# Reshaping a minibinder against a cyclic nucleotide-binding domain-containing protein

Target sequence: MDLSELVEAIDTLNAPDAFKCGFTLLQWQTIENYLIPFEMKAGEVLIEQGETDRVCYFLGRGSLQVYVTGGPPGASRIAIVRAGAIVGEPSLFGDQPRMASVSTLTPCTLWALSGQRFEQMAQRVPALALDFLRAAGNVMAIRMRATLVRQTPFT

Starting binder: MFEGMSEEELLEYLDYLIEGLEEELKGMSSEEQLEIIFNAAKMYFEEYGEDIEANKEEFLKIIASQLRKYGFKV

Predicted complex (target, then binder):
């Protein structure tokens, strides 16, 4: 699995919630030391709503479905996530249960960053870890705002 | 058993999913297109207690109809 493919996907993703970081290739190579690449088949669960595990993921190739249970089903309760996106980013900020489930729609390549691995990065390269966390926080804020806007017009 | 799901909700979901995956679906065979959409619906609606697998033939007919609406030859 090729880090350059992931970085290209991140840099070319045209979405409001893209992971906007401005990292150099050398910074990405440093971050790679803390990432674990893996593959999934279509139709597999990556993140289950309500679980308390602390891992975030980058999607290198493929597409994911994000969905929330606890109400009537409908298109407004799902989102499709494309290559270059991060998912599970709230786990970098605390131990709260997963807010949504995430499953694969197509075969996917992914990179995992556990909370433990992030803490190691923060100890060894704190300036880079801060910038990483700031980028992840921006994604989380944008996604939170999008959710509130959608709920406000219908309540 | 379609608890908490209407035909309208299923069609809305399928439209959203097919539109969102249009580029990916173009690179697949008809069998793969049906399988991808079926598995996505299965994972989503099973959270609401629906046994999608038990009604597979009926769901595949609905999925094929929606795919044809978008120009896929299934």
């Amino acid at each position: 699995m090729d880090l350059s493919e992931l970085v290209e996907a991140i840099d070319t993703l045209n979405a409001p919630d893209a992971f906007k970081c401005g990292f150099t290739l050398l910074q990405w190579q440093t971050i790679e030391n803390y990432l674990i690449p893996f593959e999934m088949k279509a139709g597999e669960v990556l993140i289950e709503q309500g679980e308390t595990d602390r891992v975030c993921y980058f999607l290198g190739r493929g597409s994911l479905q994000v969905y929330v249970t606890g109400g009537p089903p409908g298109a407004s309760r799902i989102a499709i996530v494309r290559a270059g996106a991060i998912v599970g980013e709230p786990s970098l900020f605390g131990d709260q249960p997963r807010m949504a489930s995430v499953s694969t729609l197509t075969p996917c390549t992914l990179w995992a960053l556990s909370g433990q691995r992030f803490e190691q990065m923060a100890q060894r390269v704190p300036a880079l870890a801060l910038d990483f966390l700031r980028a992840a926080g921006n994604v989380m804020a944008i996604r939170m705002r999008a959710t509130l806007v959608r709920q406000t017009p219908f309540t | 058993m379609f608890e908490g799901m209407s035909e309208e909700e299923l069609l809305e979901y399928l439209d959203y999913l097919i539109e969102g995956l249009e580029e990916e679906l173009k690179g697949m065979s008809s069998e793969e297109q049906l399988e991808i959409i079926f598995n996505a619906a299965k994972m989503y609606f099973e959270e609401y207690g629906e046994d999608i697998e038990a009604n597979k033939e009926e769901f595949l007919k609905i999925i094929a109809s929606q795919l044809r609406k978008y120009g896929f030859k299934v």

The site combined target strands, carrying hydrophobic I78 and I80 and polar S63, Q65 and R82, with loops around G43, P73 and L105. Every structure and binding outcome here was predicted, not measured.

Below, "position" always means the binder, and names such as P73 belong to the target unless marked otherwise. Each design was compared with the baseline, the best so far, and its swaps were kept only if it won.

## Design 1

The swaps were G to D at position 20, E to Y at 24, F to Y at 45 and Y to I at 48. Positions 20 and 24 had bonded to R82, while 45 grazed P73 and 48 lay against it. Together they were predicted to strongly disfavor binding. No reliable pose emerged, obscuring the cause.

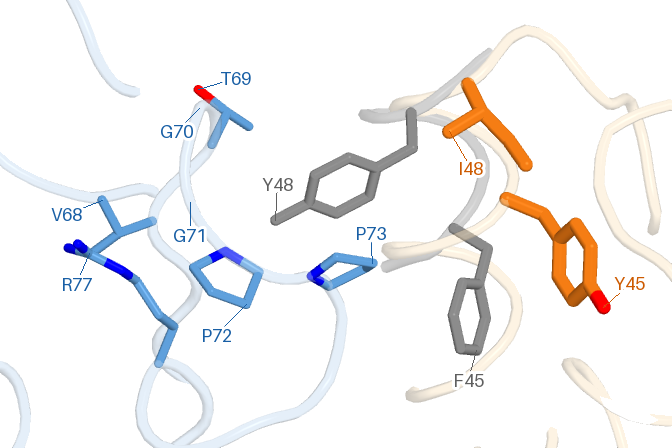
Y to I at position 48 and F to Y at 45 near target P72 and P73, with old side chains gray, new ones orange and target residues blue. Only one of the repeated predictions is pictured each time, with dashes for its possible hydrogen bonds; the text counts only contacts that most of the models share.

## Design 2

Y to Q at position 13, E to K at 24 and F to L at 45 replaced partners of Q65, R82 and P73, respectively. The model said the interface weakened. The pose was uncertain, but lysine may have turned a salt bridge with R82 into repulsion.

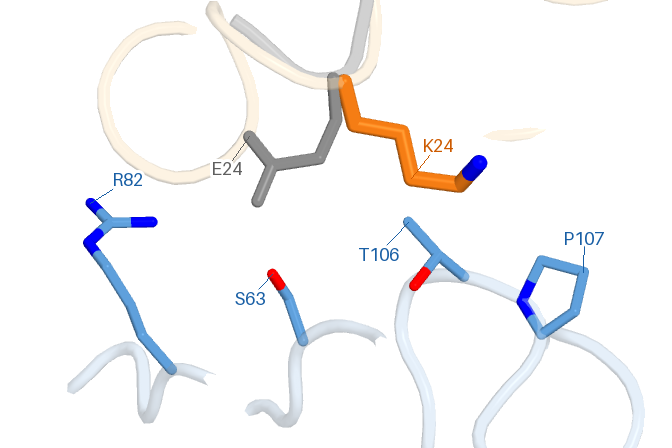
E to K at position 24, overlaid on the baseline pose near target S63 and R82.

## Design 3

E to Y at position 12, Y to I at 13, L to F at 21 and I to M at 36 changed residues touching A75, Q65, I78 and L105. Bearing these swaps, the binder was predicted to bind far less strongly. It lacked a dependable pose, so crowding around L105 was only a guess.

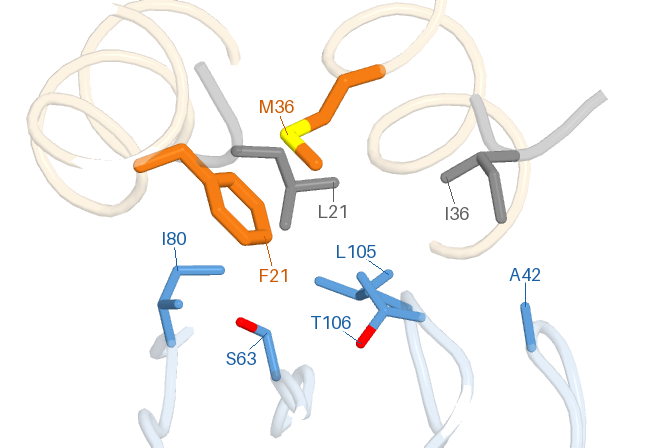
L to F at position 21 and I to M at 36 near target I80 and L105.

## Design 4

E to L at position 12, L to K at 17, E to F at 24 and F to Y at 45 replaced neighbors of A75, L105, S63 and P73, respectively. The computed call was very unfavorable. Placement was unreliable, though a charge beside hydrophobic L105 could have been costly.

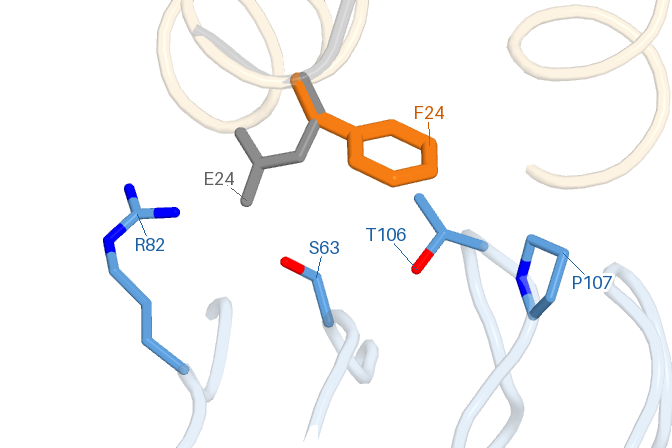
E to F at position 24, overlaid on the baseline pose near target S63 and R82.

## Design 5

E to A at position 12, L to F at 21, Y to T at 44 and F to I at 45 altered residues against A75, L105, Y67 and P73, respectively. Predicted affinity was severely compromised. No trustworthy pose explained why.

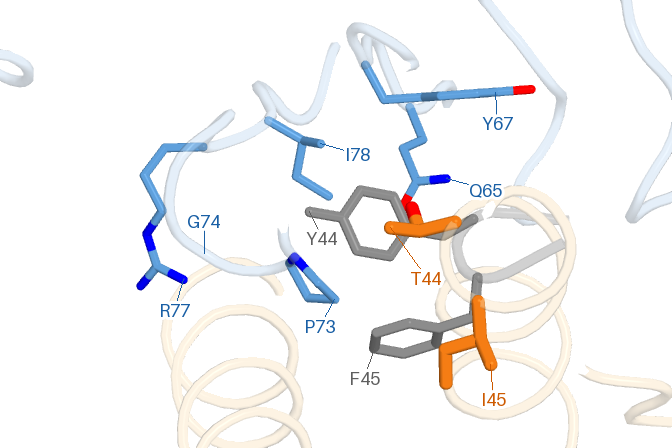
Y to T at position 44 and F to I at 45 near target Y67 and P73.

## Design 6

The swaps were E to M at position 12, M to H at 43 and Y to W at 44, where the old residues met A75, V45 and Y67, respectively. They were predicted to disfavor binding. The pose was unresolved; perhaps the new rings fitted poorly.

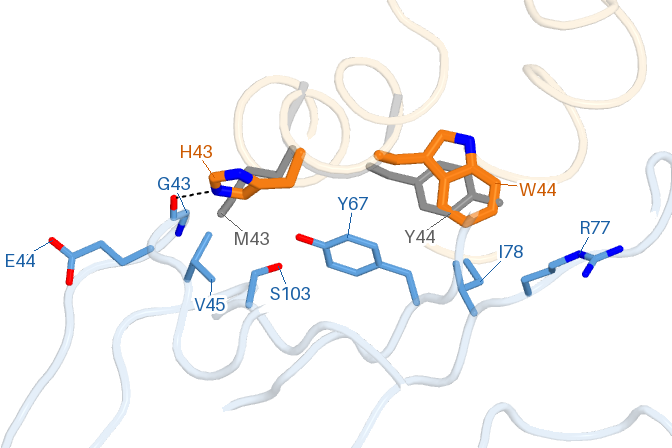
M to H at position 43 and Y to W at 44 near target V45 and Y67.

## Design 7

This design combined L to I at position 21, G to K at 27 and M to N at 43. Leucine had touched L105, glycine nothing consistently, and methionine G43, V45 and S103. The model said the interface strengthened greatly, making this the baseline.

Isoleucine reached both I80 and L105, asparagine hydrogen-bonded to the backbone of G43, and lysine made no lasting contact. Positions 28, 40 and 46 gained contacts, while 16, 47 and 48 lost some. Branched packing and an amide suited to exposed backbone probably helped, though neither was tested alone.

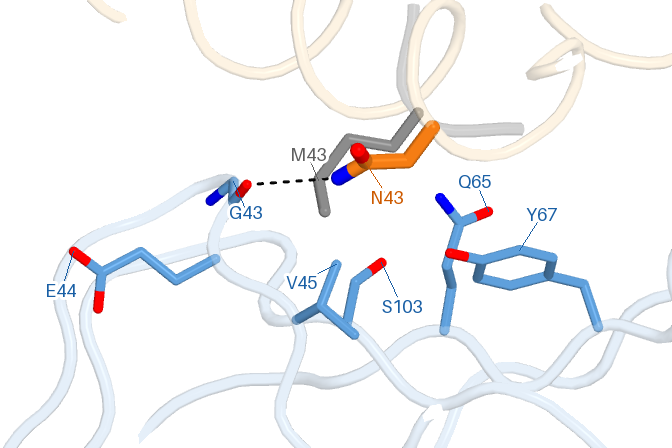
M to N at position 43 near target G43, V45 and S103.

## Design 8

Y to F at positions 13 and 16, G to A at 20 and E to H at 46 replaced hydrogen-bond partners of Q65, I78, R82 and T69, respectively. So altered, the binder was expected to bind much less strongly. Both rings still packed, but of those bonds only the one to R82 survived, suggesting that packing could not substitute for polar contacts.

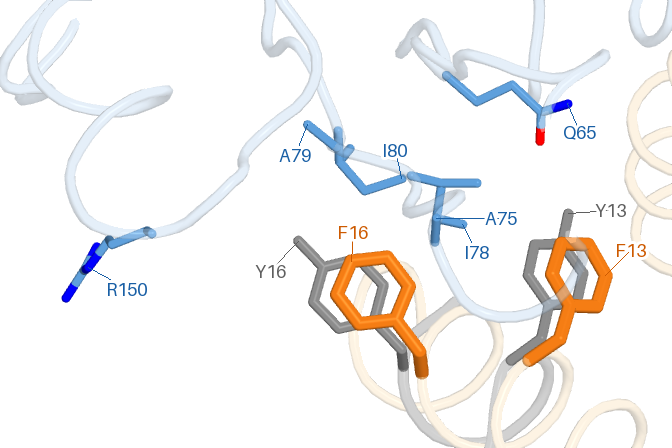
Y to F at positions 13 and 16 near target Q65, I78 and I80.

## Design 9

The swaps were E to N at position 12, Y to I at 16, M to Q at 28 and Y to T at 44. Glutamate had lacked a steady partner, both tyrosines touched I78, and methionine met T106. The computed verdict was strongly unfavorable. Threonine bonded to Q65 but gave up I78 and G74, isoleucine missed I80, and glutamine left T106. Lost packing likely outweighed the gains.

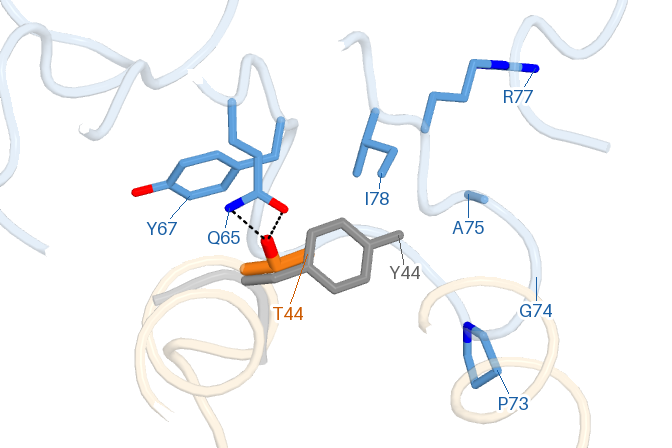
Y to T at position 44 near target Q65, Y67 and I78.

## Design 10

L to F at position 17, N to D at 39, Y to F at 44 and E to R at 46 changed neighbors of L105, G43, G74 and T69, respectively. Modelled affinity was badly compromised. No credible pose remained, although phenylalanine lacked the hydroxyl that presumably bonded to G74.

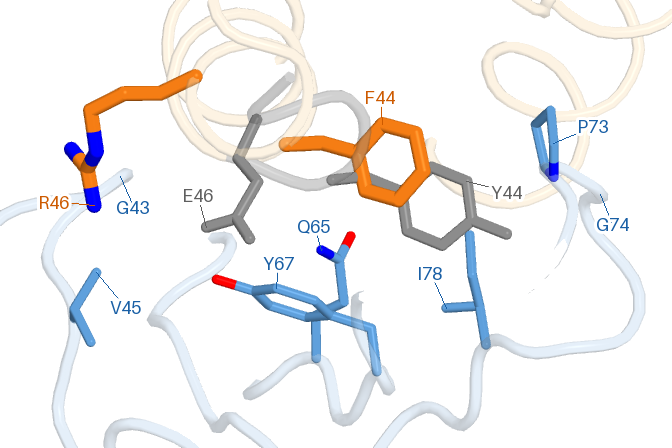
Y to F at position 44 and E to R at 46 near target Y67 and G74.

## Design 11

Y to A at position 13, E to S at 24, M to Q at 28 and E to D at 46 replaced partners of Q65, S63, T106 and T69, respectively. The set was predicted to heavily disfavor binding. The pose was doubtful, but shorter side chains may have failed to reach their partners.

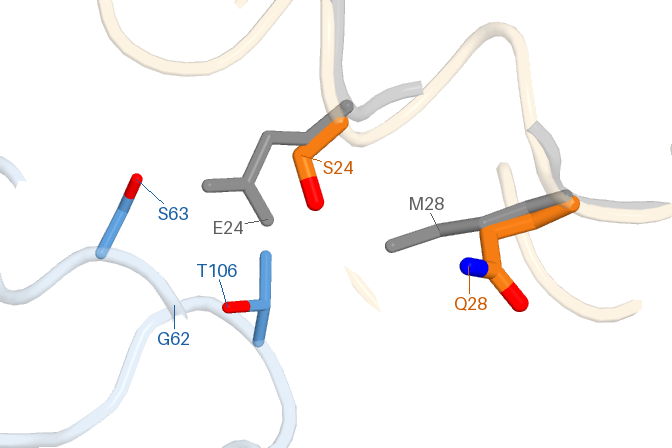
E to S at position 24 and M to Q at 28, overlaid on the baseline pose near target S63 and T106.

## Design 12

The swaps were M to F at position 5, E to D at 12, Y to V at 44 and F to Y at 59. Only position 44 had held steady contacts, with Y67, I78 and G74. The model said the interface strengthened, and this became the baseline.

Valine kept only Y67, phenylalanine settled against P73, aspartate grazed R77, and position 59 stayed free. Position 43 gained a hydrogen bond to S103, and 47 one to the backbone of G70. A rearranged grip on the loop may have repaid the lost ring.

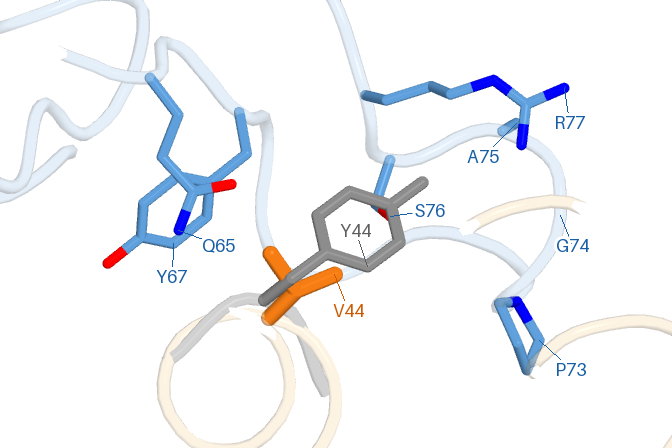
Y to V at position 44 near target Y67, P73 and G74.

## Design 13

F to M at position 5, G to A at 20, I to M at 21 and V to Y at 44 changed partners of P73, R82, I80 and Y67, respectively. Carrying these, the binder was predicted to bind far less strongly. Tyrosine recovered I78 and G74, but position 5 lost P73 and 21 traded I80 for L105, losses that perhaps mattered more.

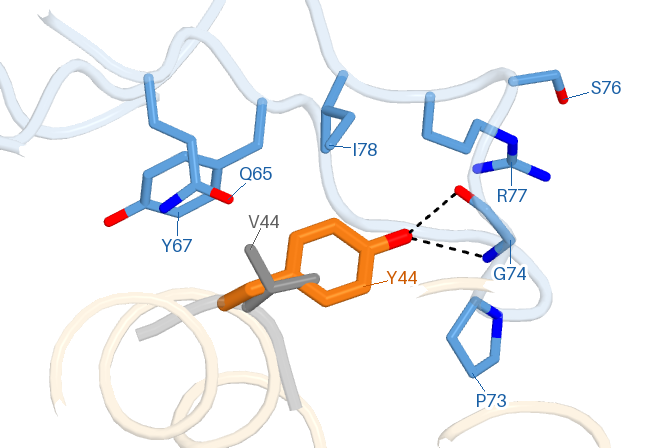
V to Y at position 44 near target Y67, G74 and I78.

## Design 14

The swaps were E to L at position 7, Y to D at 16, N to D at 39 and V to Y at 44. Position 7 had been free, 16 held R77, A79 and I80, 39 grazed G43, and 44 met Y67. The computed call was unfavorable. Binder D16 formed a salt bridge with R77 but released A79 and I80, while positions 5 and 9 left P73. The charge pair apparently could not compensate.

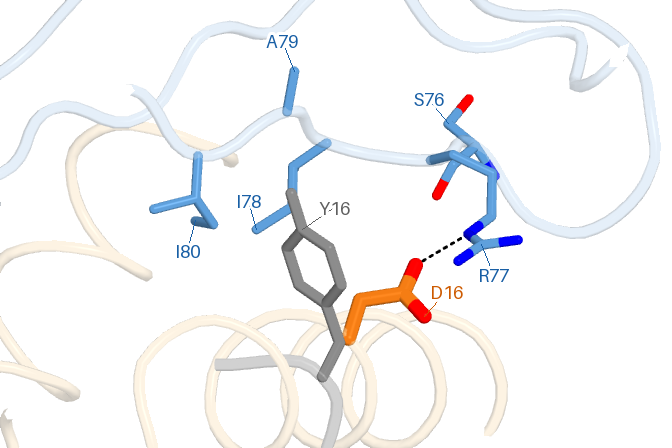
Y to D at position 16 near target R77, I78 and I80.

## Design 15

This design combined E to N at position 9, K to E at 26 and E to Q at 47. Position 9 had touched P73, 26 nothing steadily, and 47 both T69 and G70. Predicted affinity was compromised. Glutamine preserved its predecessor's contacts, but positions 5, 9 and 48 all lost P73, suggesting a loosened hold on the loop.

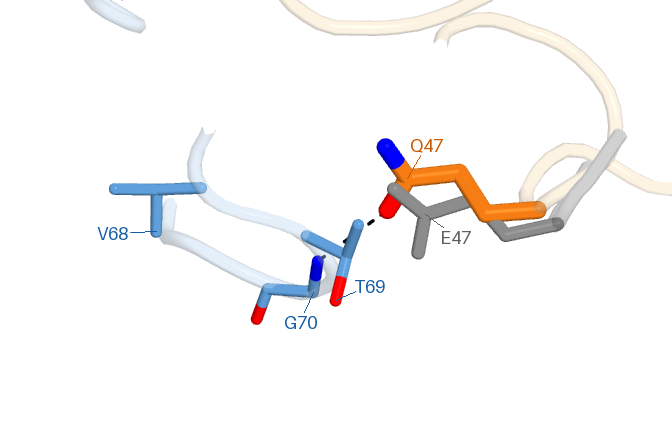
E to Q at position 47 near target T69 and G70.

## Design 16

The swaps were G to I at position 4, I to L at 21, E to T at 24 and Y to L at 48. The old residues had grazed P73, leaned on I80, bonded to S63 and gripped G71 through P73, respectively. The changes were predicted to strongly disfavor binding. The pose shifted and all those contacts vanished, a plausible cause; binder E47 also approached the like-charged target E48.

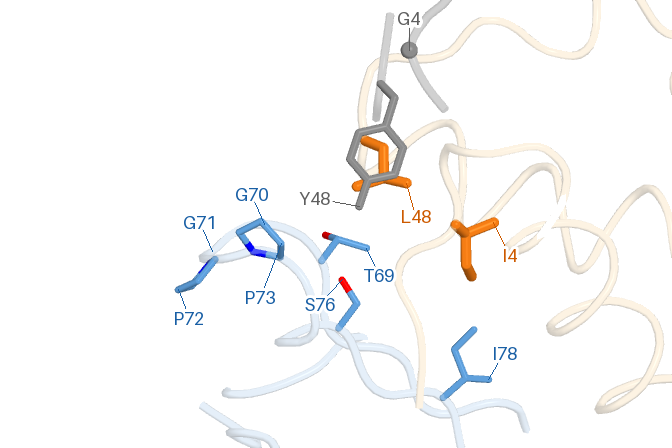
Y to L at position 48 and G to I at 4 near target T69 and P73.

## What this target wants

Design 12 was the best overall, predicted to bind far better than the start. It carried its own swaps and those of design 7.

Final binder: MFEGFSEEELLDYLDYLIEGIEEELKKMSSEEQLEIIFNAAKNVFEEYGEDIEANKEEYLKIIASQLRKYGFKV

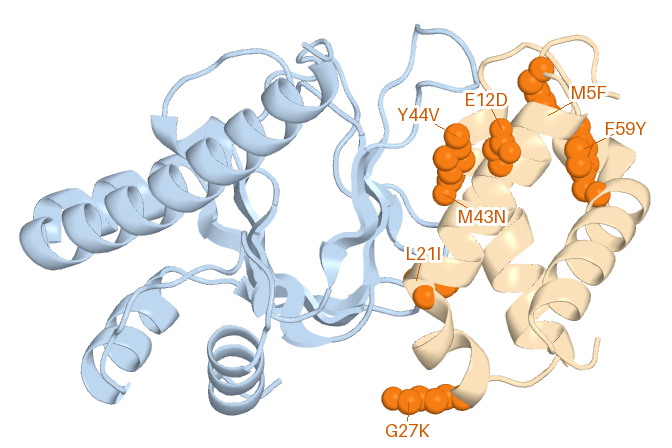
The final complex, with the target pale blue, the binder pale orange and side chains changed from the start as orange spheres.

The predictions favored enclosing the target's P73 loop with rings at positions 5 and 48 and glutamates at 9 and 47. They favored hydrophobic side chains at 17, 21, 28 and 36 over I80, L105 and T106, particularly isoleucine at 21. Valine sufficed at 44, against Y67.

Hydrogen bonds complemented this packing: tyrosines at positions 13 and 16 reached Q65 and the backbone of A79, glutamate at 24 reached S63, and asparagine at 43 bridged G43 and S103. Glycine at 20 and alanine at 40 bonded through their backbones.

The predictions disfavored designs that replaced binder Y13, Y16, E24 or Y48, enlarged position 20, or surrendered contact with target P73 or I80. Because swaps always came in groups, each preference remained an inference.